# Shaping a nanobody against prophage Lp2 protein 24

The nanobody covers a largely helical face of prophage Lp2 protein 24 from Lactobacillaceae, along with neighboring strands and loops from both ends of the sequence. This surface mixes hydrophobic, polar and charged side chains.

Target sequence: MEKVTLGLTVLKPLTLNKYIEAERKNKFIAAKLKKQGTLYARSIFLQAMVDGVAFNWPCKLKFDWYLPDKRIDPDNWAFTQKFIFDGMQKAITHRRPFLDNDNFKNINGFDHDFYIDKAEPRVEIYEIEART

Starting nanobody: QWQLVESGGGLVQAGGSLRLSCTASGFTFRISAMGWYRQTAGNEREWVAFILSDGSTIYADSVKGRFTISRDNAKNTVYLQMNSLKPEDTAVYYCAAPVRVYRGGYSSYKDYWGQGTPVTVSS

This is the structural model for those sequences.
Amino acid sequence: MEKVTLGLTVLKPLTLNKYIEAERKNKFIAAKLKKQGTLYARSIFLQAMVDGVAFNWPCKLKFDWYLPDKRIDPDNWAFTQKFIFDGMQKAITHRRPFLDNDNFKNINGFDHDFYIDKAEPRVEIYEIEART
Amino acid sequence: QWQLVESGGGLVQAGGSLRLSCTASGFTFRISAMGWYRQTAGNEREWVAFILSDGSTIYADSVKGRFTISRDNAKNTVYLQMNSLKPEDTAVYYCAAPVRVYRGGYSSYKDYWGQGTPVTVSS
């Protein structure tokens, strides 16, 4: 099973409540944060493609979150999947993206689990089979 | 096992240049993506540039055309050439090996950060 792992440093300002606060304060600040997160995710999925990683679309996706602490709620972290999907779509080699489109045709579901790992904060993403 | 050491920071006049270095030790560098980030006081770390294991590069818009990231796999070193420096580039610069992808059930991951090297651009 192949996993793609992202660090949480660039994603933390994009957690739901922080992102909403940034938009309310200054829409240009929020746009910059979104661009930073999307470009980070893009670079990770480009590296994954260089390493020969691909998901078999359509599929369900599993997100295993290893959080540094409990201060930001799980649903706020999970919101950042929006920017992760944007990154997947922008990760293009030889005119082929990692993810063609983040729609129902390609993505059949999401499962999220949350753990604490102060030493190595990260999210691990991989495909899983649909429940029957 | 991984250790990242940044160097090359300092004080420079606006319009000047600096070359940052980041040397990795302990593990095979050539298979890792490497990146540079920067942080000003009271702000989140900002991504600056990324270099993939195949040598492909990606830059933040704020530095594109002025900064160049490169790698020397024989020396386990990533570089950031910073030209046409502006006071806005003043920050602590961090080298990172943010993510590796593993096959099968094996998933050893560590987001390695160096200690940072301060850069001050005076006007």

All structures and outcomes here are computed, and none comes from a laboratory measurement. Numbering is sequential along each chain, with no antibody scheme applied. Each candidate alters the template, meaning the best design so far, which at first is the starting nanobody. Swaps are always in the binder.

## V99M/G105M

Problem: In CDR3, V99 rests against target T5, while G105 grazes target M1. What happens if both become methionine?

Solution: The pair is predicted to diminish binding and is dropped. No reliable pose emerges, so contacts cannot explain the loss or assign it to either swap.

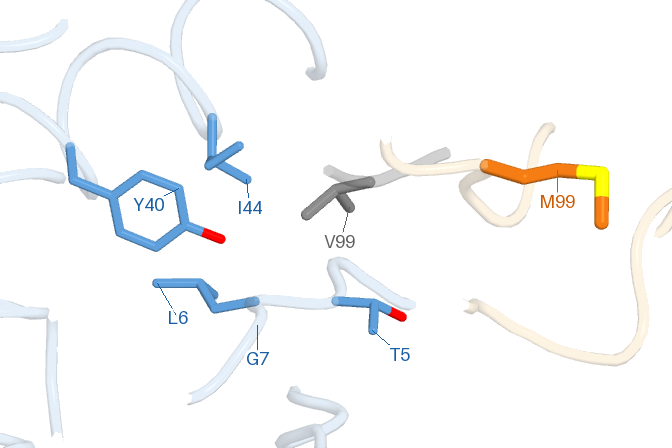
V99M overlaid on the earlier pose near target T5, Y40 and I44, with the old side chain gray, the new one orange and target residues blue. The close-ups each come from a single predicted structure, whose polar contacts are dashed; the text follows the consensus of the predictions, so the two can differ.

## S108D/D111E

Problem: CDR3's S108 has no lasting contact, and D111 only brushes target G7 and T9. How do an added acid and a longer one fare?

Solution: Expected affinity is greatly enhanced, and this candidate becomes the template. E111 lies against target G7 and T9, hydrogen bonding to that threonine's backbone and side chain. Binder R103 gains a bond to the backbone of target D51. Since D108 sits near the like charge of target E120, glutamate's extra reach seems the likelier cause, though the pair alone cannot show this.

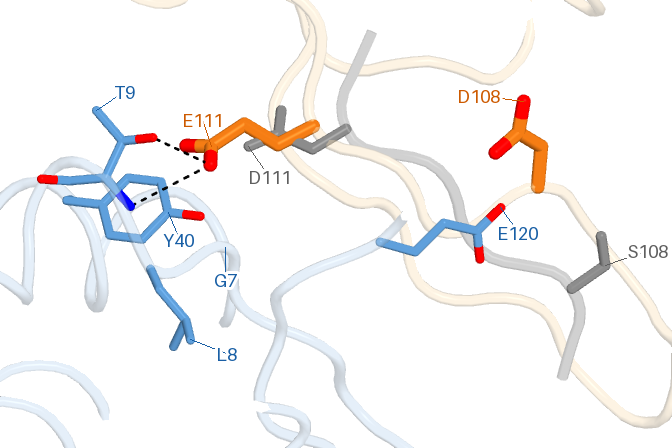
S108D/D111E with target G7, T9, Y40 and E120.

## K110L

Problem: CDR3's K110 leans on target E120. Can leucine take its place?

Solution: The swap is predicted to diminish binding sharply, so lysine stays. L110 hardly reaches target E120, the binder shifts, and its R103 loses contact with target D51 and G52. A positive charge probably suits this acidic neighbor better than a hydrocarbon does.

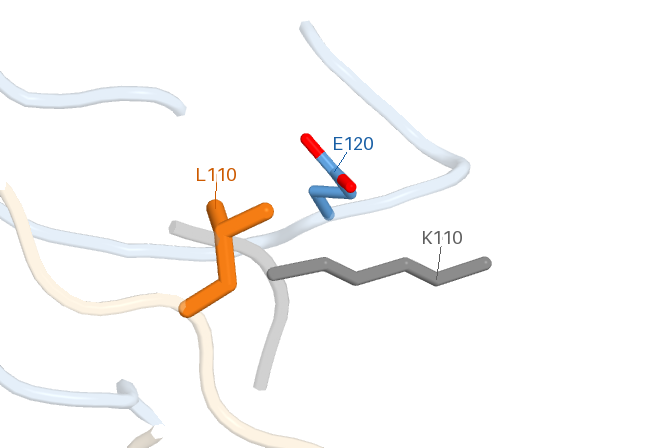
K110L beside target E120, with the old binder overlaid on the new pose.

## D54N

Problem: D54 in CDR2 sits against target V50. What follows from turning its acid into an amide?

Solution: A large boost in binding is predicted, and N54 joins the template. It only skims target V50, but the binder settles differently. Framework E44 leaves target L33 for a salt bridge with target K12, binder R45 meets target T9, and binder V99 leaves target T5 and L6. Removing a charge beside a hydrophobic residue may help, although the gain could lie in the repositioning.

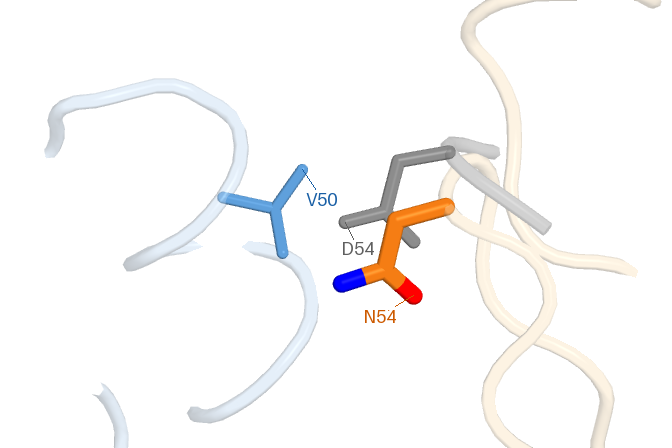
D54N beside target V50.

## R103K/E111Y

Problem: In this template, CDR3's R103 forms salt bridges with target E120 and E124 and lies against target R122 despite their shared charge. E111 now just grazes target G7, Y40 and E120. What do lysine and tyrosine bring?

Solution: Together they are expected to reduce affinity severely, and neither is kept. Y111 contacts target L6, Y40 and I44, with hydrogen bonds to target Y40 and the T5 backbone, but K103 holds no steady contact. The lost salt bridges plausibly outweigh the new packing, though neither swap is tested alone.

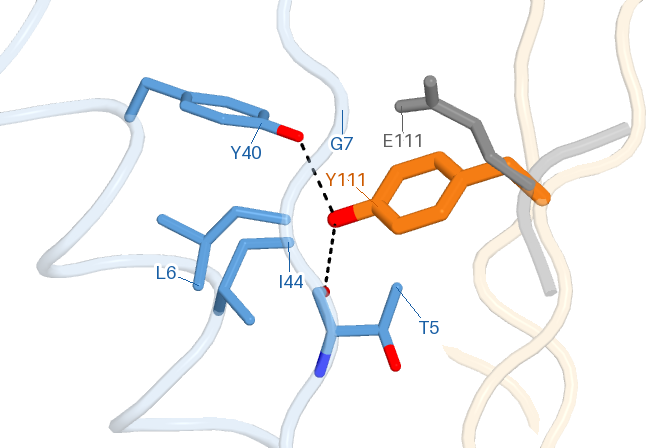
E111Y among target T5, L6, Y40 and I44.

## D108I

Problem: D108 touches target K3 and hydrogen bonds to target T5, close to the negative charge of target E124. How does isoleucine compare?

Solution: Predicted binding diminishes, and the template stands. I108 still touches target K3, but its side chain cannot hydrogen bond. Binder R103 also loses its contacts with target R122 and E124. This position appears to favor a small polar group.

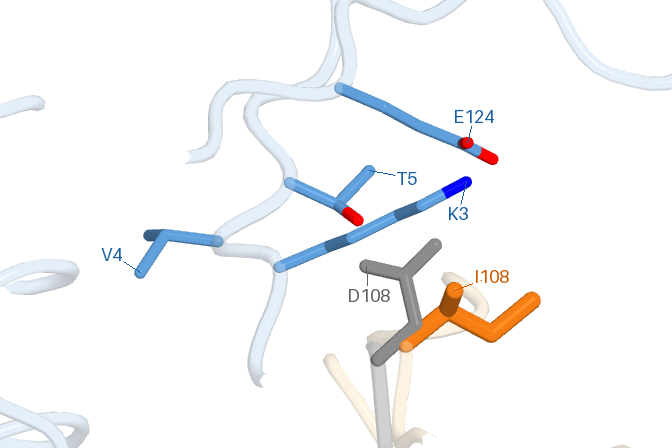
D108I with target K3, T5 and E124.

## D108S

Problem: Suppose the same aspartate, on target K3 and T5, returns to serine. What then?

Solution: Expected affinity is essentially unchanged, so D108 remains. S108 hydrogen bonds to target T5 and E124, while binder Y106 trades target Y126 for E124. The reversion suggests that D111E drove the earlier paired gain, although the pose has since moved.

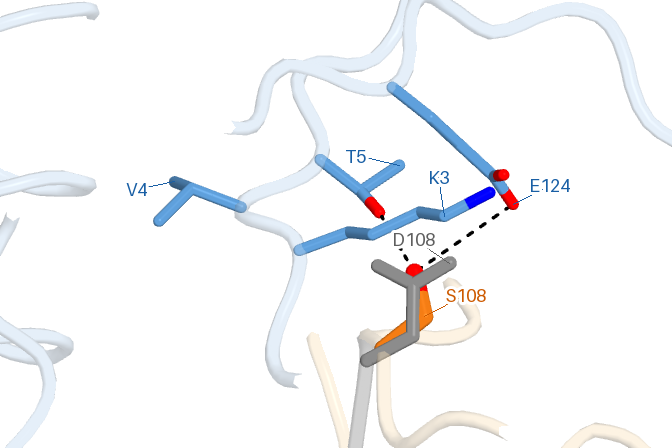
D108S with target K3, T5 and E124.

## S56T

Problem: CDR2's S56 has no stable partner on the target. Does threonine's extra methyl group matter?

Solution: Binding is predicted to stay about level, and serine is retained. T56 finds no partner either, which probably explains the indifference.

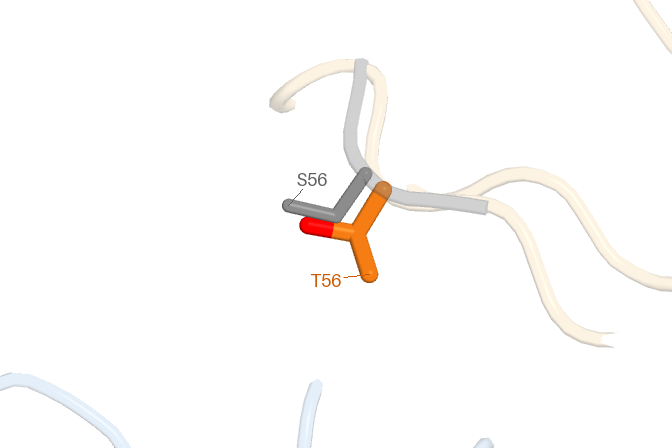
S56T, with no target residue near enough to draw.

## Y109W

Problem: Y109 in CDR3 rests on target V4 and hydrogen bonds to target D51. What does a larger ring do?

Solution: Tryptophan is expected to reduce affinity greatly and is set aside. It lies instead against target T5, G7 and E120 through R122. The binder moves, and its E44 loses the salt bridge to target K12. Accommodating the ring seems to cost contacts elsewhere.

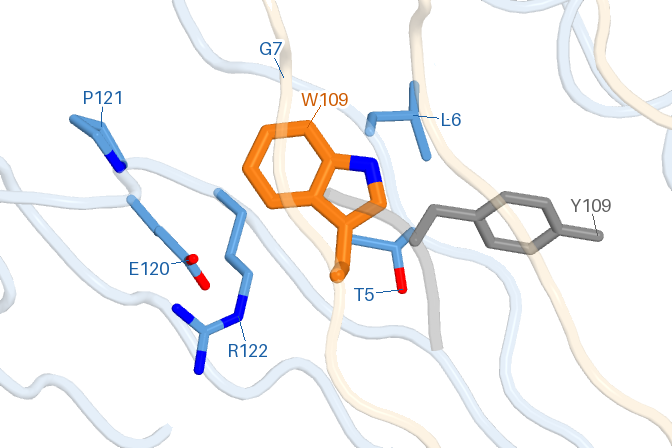
Y109W near target T5, G7, E120 and R122, with the old binder overlaid on the new pose.

## Y109V

Problem: How about a small, branched valine in place of the tyrosine that spans target V4 and D51?

Solution: Predicted binding diminishes steeply, so tyrosine stays. V109 touches only target T5. Binder R100 loses its bonds to target E2 and D51, and binder R103 its bridge to target E120. Tyrosine's length and hydroxyl may help organize the whole loop.

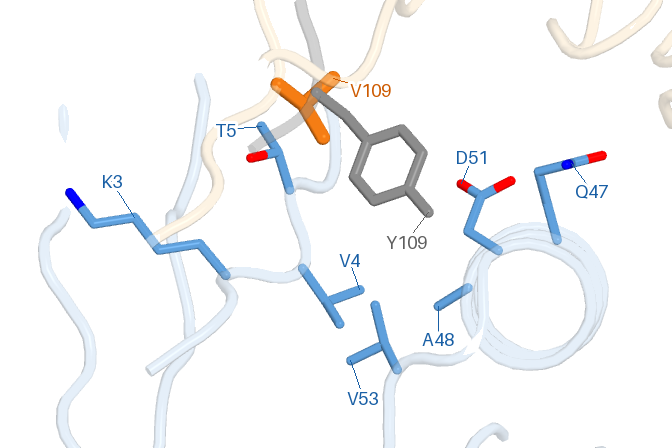
Y109V with target V4, T5, Q47 and D51.

## V101I

Problem: CDR3's V101 makes no persistent contact in the template. What if it grows to isoleucine?

Solution: Little change in affinity is expected, and valine remains. I101 also lacks a steady contact, so the added carbon apparently has nothing to engage.

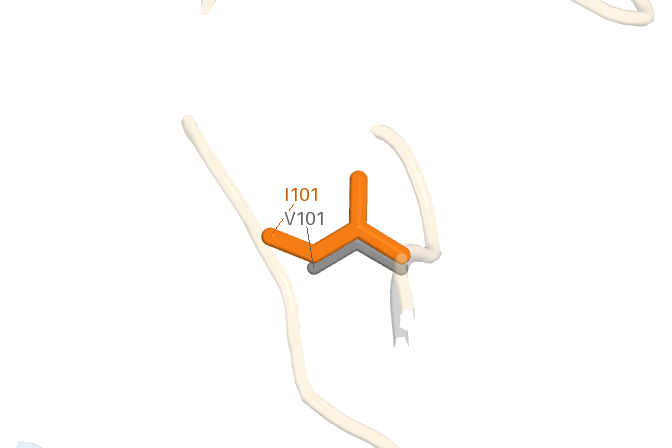
V101I, with no target residue within drawing distance.

## A33S/G105W

Problem: A33 in CDR1 sits against target Q47, and G105 brushes target M1. What comes of adding a hydroxyl to one and an indole to the other?

Solution: This candidate is predicted to diminish binding and is not adopted. S33 still meets target Q47, while W105 lies against target M1 and forms a hydrogen bond between their backbones. Binder K110 takes over from R103 in bridging to target E120, and framework E46 loses its bond to target Q36. These rearrangements may explain the cost, but neither swap can be singled out.

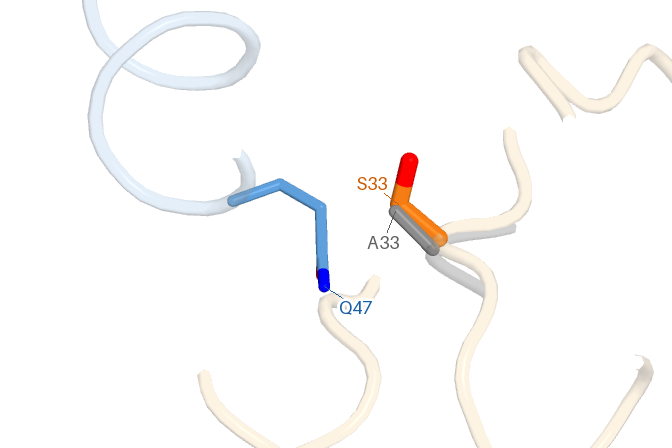
A33S beside target Q47.

## P98N/Y109L

Problem: CDR3's P98 lightly touches target I44, while Y109 engages target V4 and D51. Can asparagine and leucine serve here?

Solution: A large reduction in affinity is expected, leaving the template as it is. N98 only skims target Y40 and I44, and L109 target T5 and I44. Framework bonds to target K12 and Q36 disappear. Losing tyrosine could suffice, given the other swaps there, though proline's rigidity may matter too.

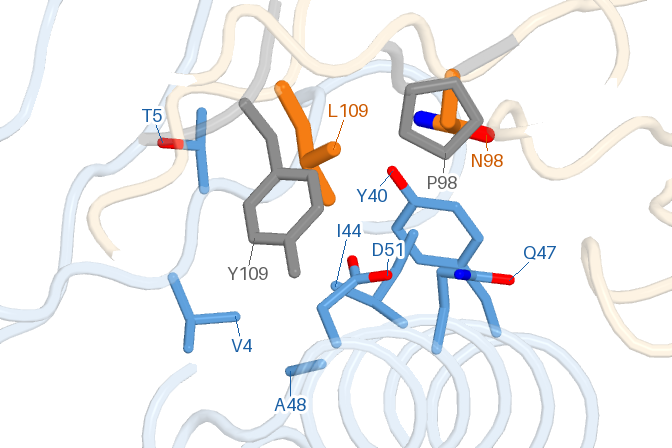
P98N/Y109L with target V4, T5, Y40, I44 and D51.

## L52F

Problem: L52 in CDR2 nestles against target L46 and Q47. How does an aromatic side chain fare there?

Solution: Phenylalanine is predicted to diminish binding drastically and is discarded. The ring may be too bulky, but without a dependable pose that remains a guess.

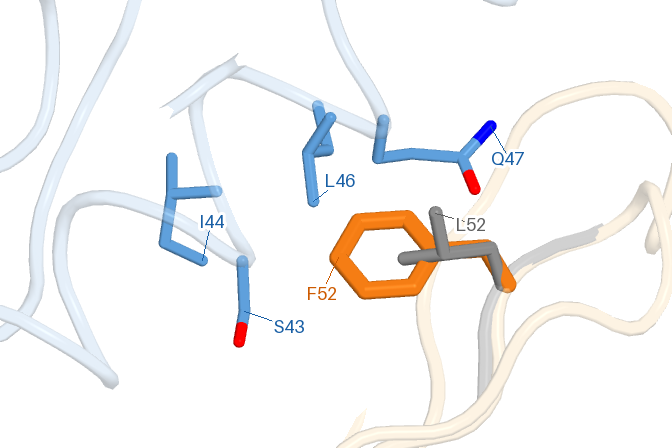
L52F overlaid on the earlier pose near target S43, I44, L46 and Q47.

## A33N

Problem: A33 presents just a methyl group to target Q47. What if it offers an amide?

Solution: Expected affinity is much reduced, so alanine stays. N33 still touches target Q47, but the pose changes, separating binder E44 from target K12 and binder R45 from target T9. The larger residue probably fits only by displacing the binder.

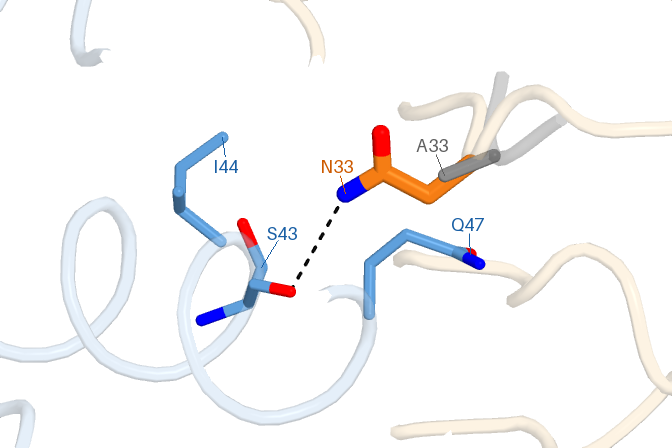
A33N with target S43, I44 and Q47.

## R100N/S107E

Problem: In CDR3, R100 forms a salt bridge with target E2 and a hydrogen bond to the backbone of target D51. S107 pairs backbone to backbone with target M1 and K3. What do asparagine and glutamate change?

Solution: The swaps are predicted to diminish binding and are not carried forward. N100 scarcely reaches target Q47 and D51, E107 has no stable contact, and the shifted framework lets go of target K12 and T9. Lost charge pairing and lost backbone bonds may both contribute.

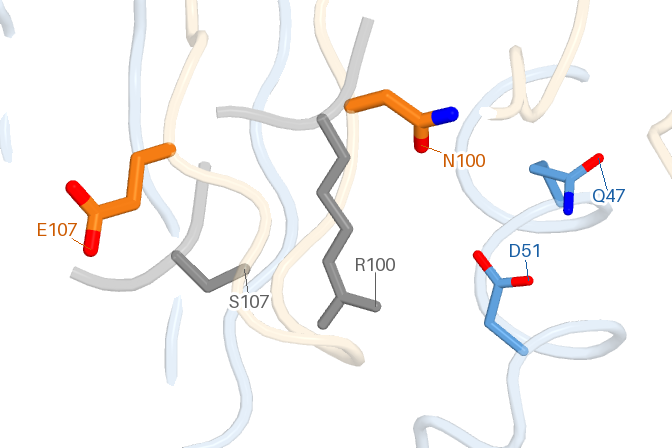
R100N/S107E near target Q47 and D51, with the old binder overlaid on the new pose.

## D54N/S108D/D111E and what the target wants

The best design carries these three swaps, which together are predicted to boost binding greatly over the start.

Final nanobody: QWQLVESGGGLVQAGGSLRLSCTASGFTFRISAMGWYRQTAGNEREWVAFILSNGSTIYADSVKGRFTISRDNAKNTVYLQMNSLKPEDTAVYYCAAPVRVYRGGYSDYKEYWGQGTPVTVSS

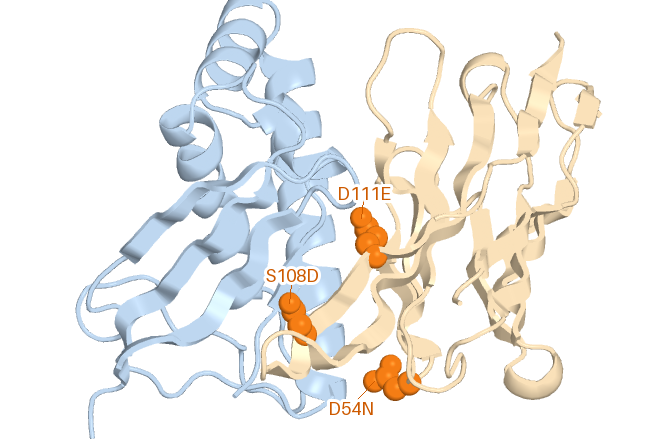
The final complex, with the target pale blue, the binder pale orange and the side chains of D54N/S108D/D111E as orange spheres.

In this confidently modelled interface, binder A33, F50, L52, S53 and I58 cover the target helix from S43 to Q47. The predictions favor tiny alanine at 33, leucine over phenylalanine at 52, and a neutral amide nearby at 54. The framework contributes too: acidic E44 and D61 pair with target K12 and K35, while R45, E46 and W47 meet target T9, Q36 and L39.

In CDR3, the predictions favor arginines at 100 and 103 and lysine at 110, facing the target's acids. Binder Y106 and the S107 backbone hold the target's N-terminus, followed by a small hydrogen-bonding residue at 108 and tyrosine at 109. Glutamate appears useful at 111, although its final contacts are light.

Conservative swaps at the noncontacting positions 56 and 101 make little predicted difference. The changes to avoid are replacing binder Y109, removing the loop's positive charges and adding bulk against target Q47. New local contacts often come with losses elsewhere, so each swap needs judging across the whole interface.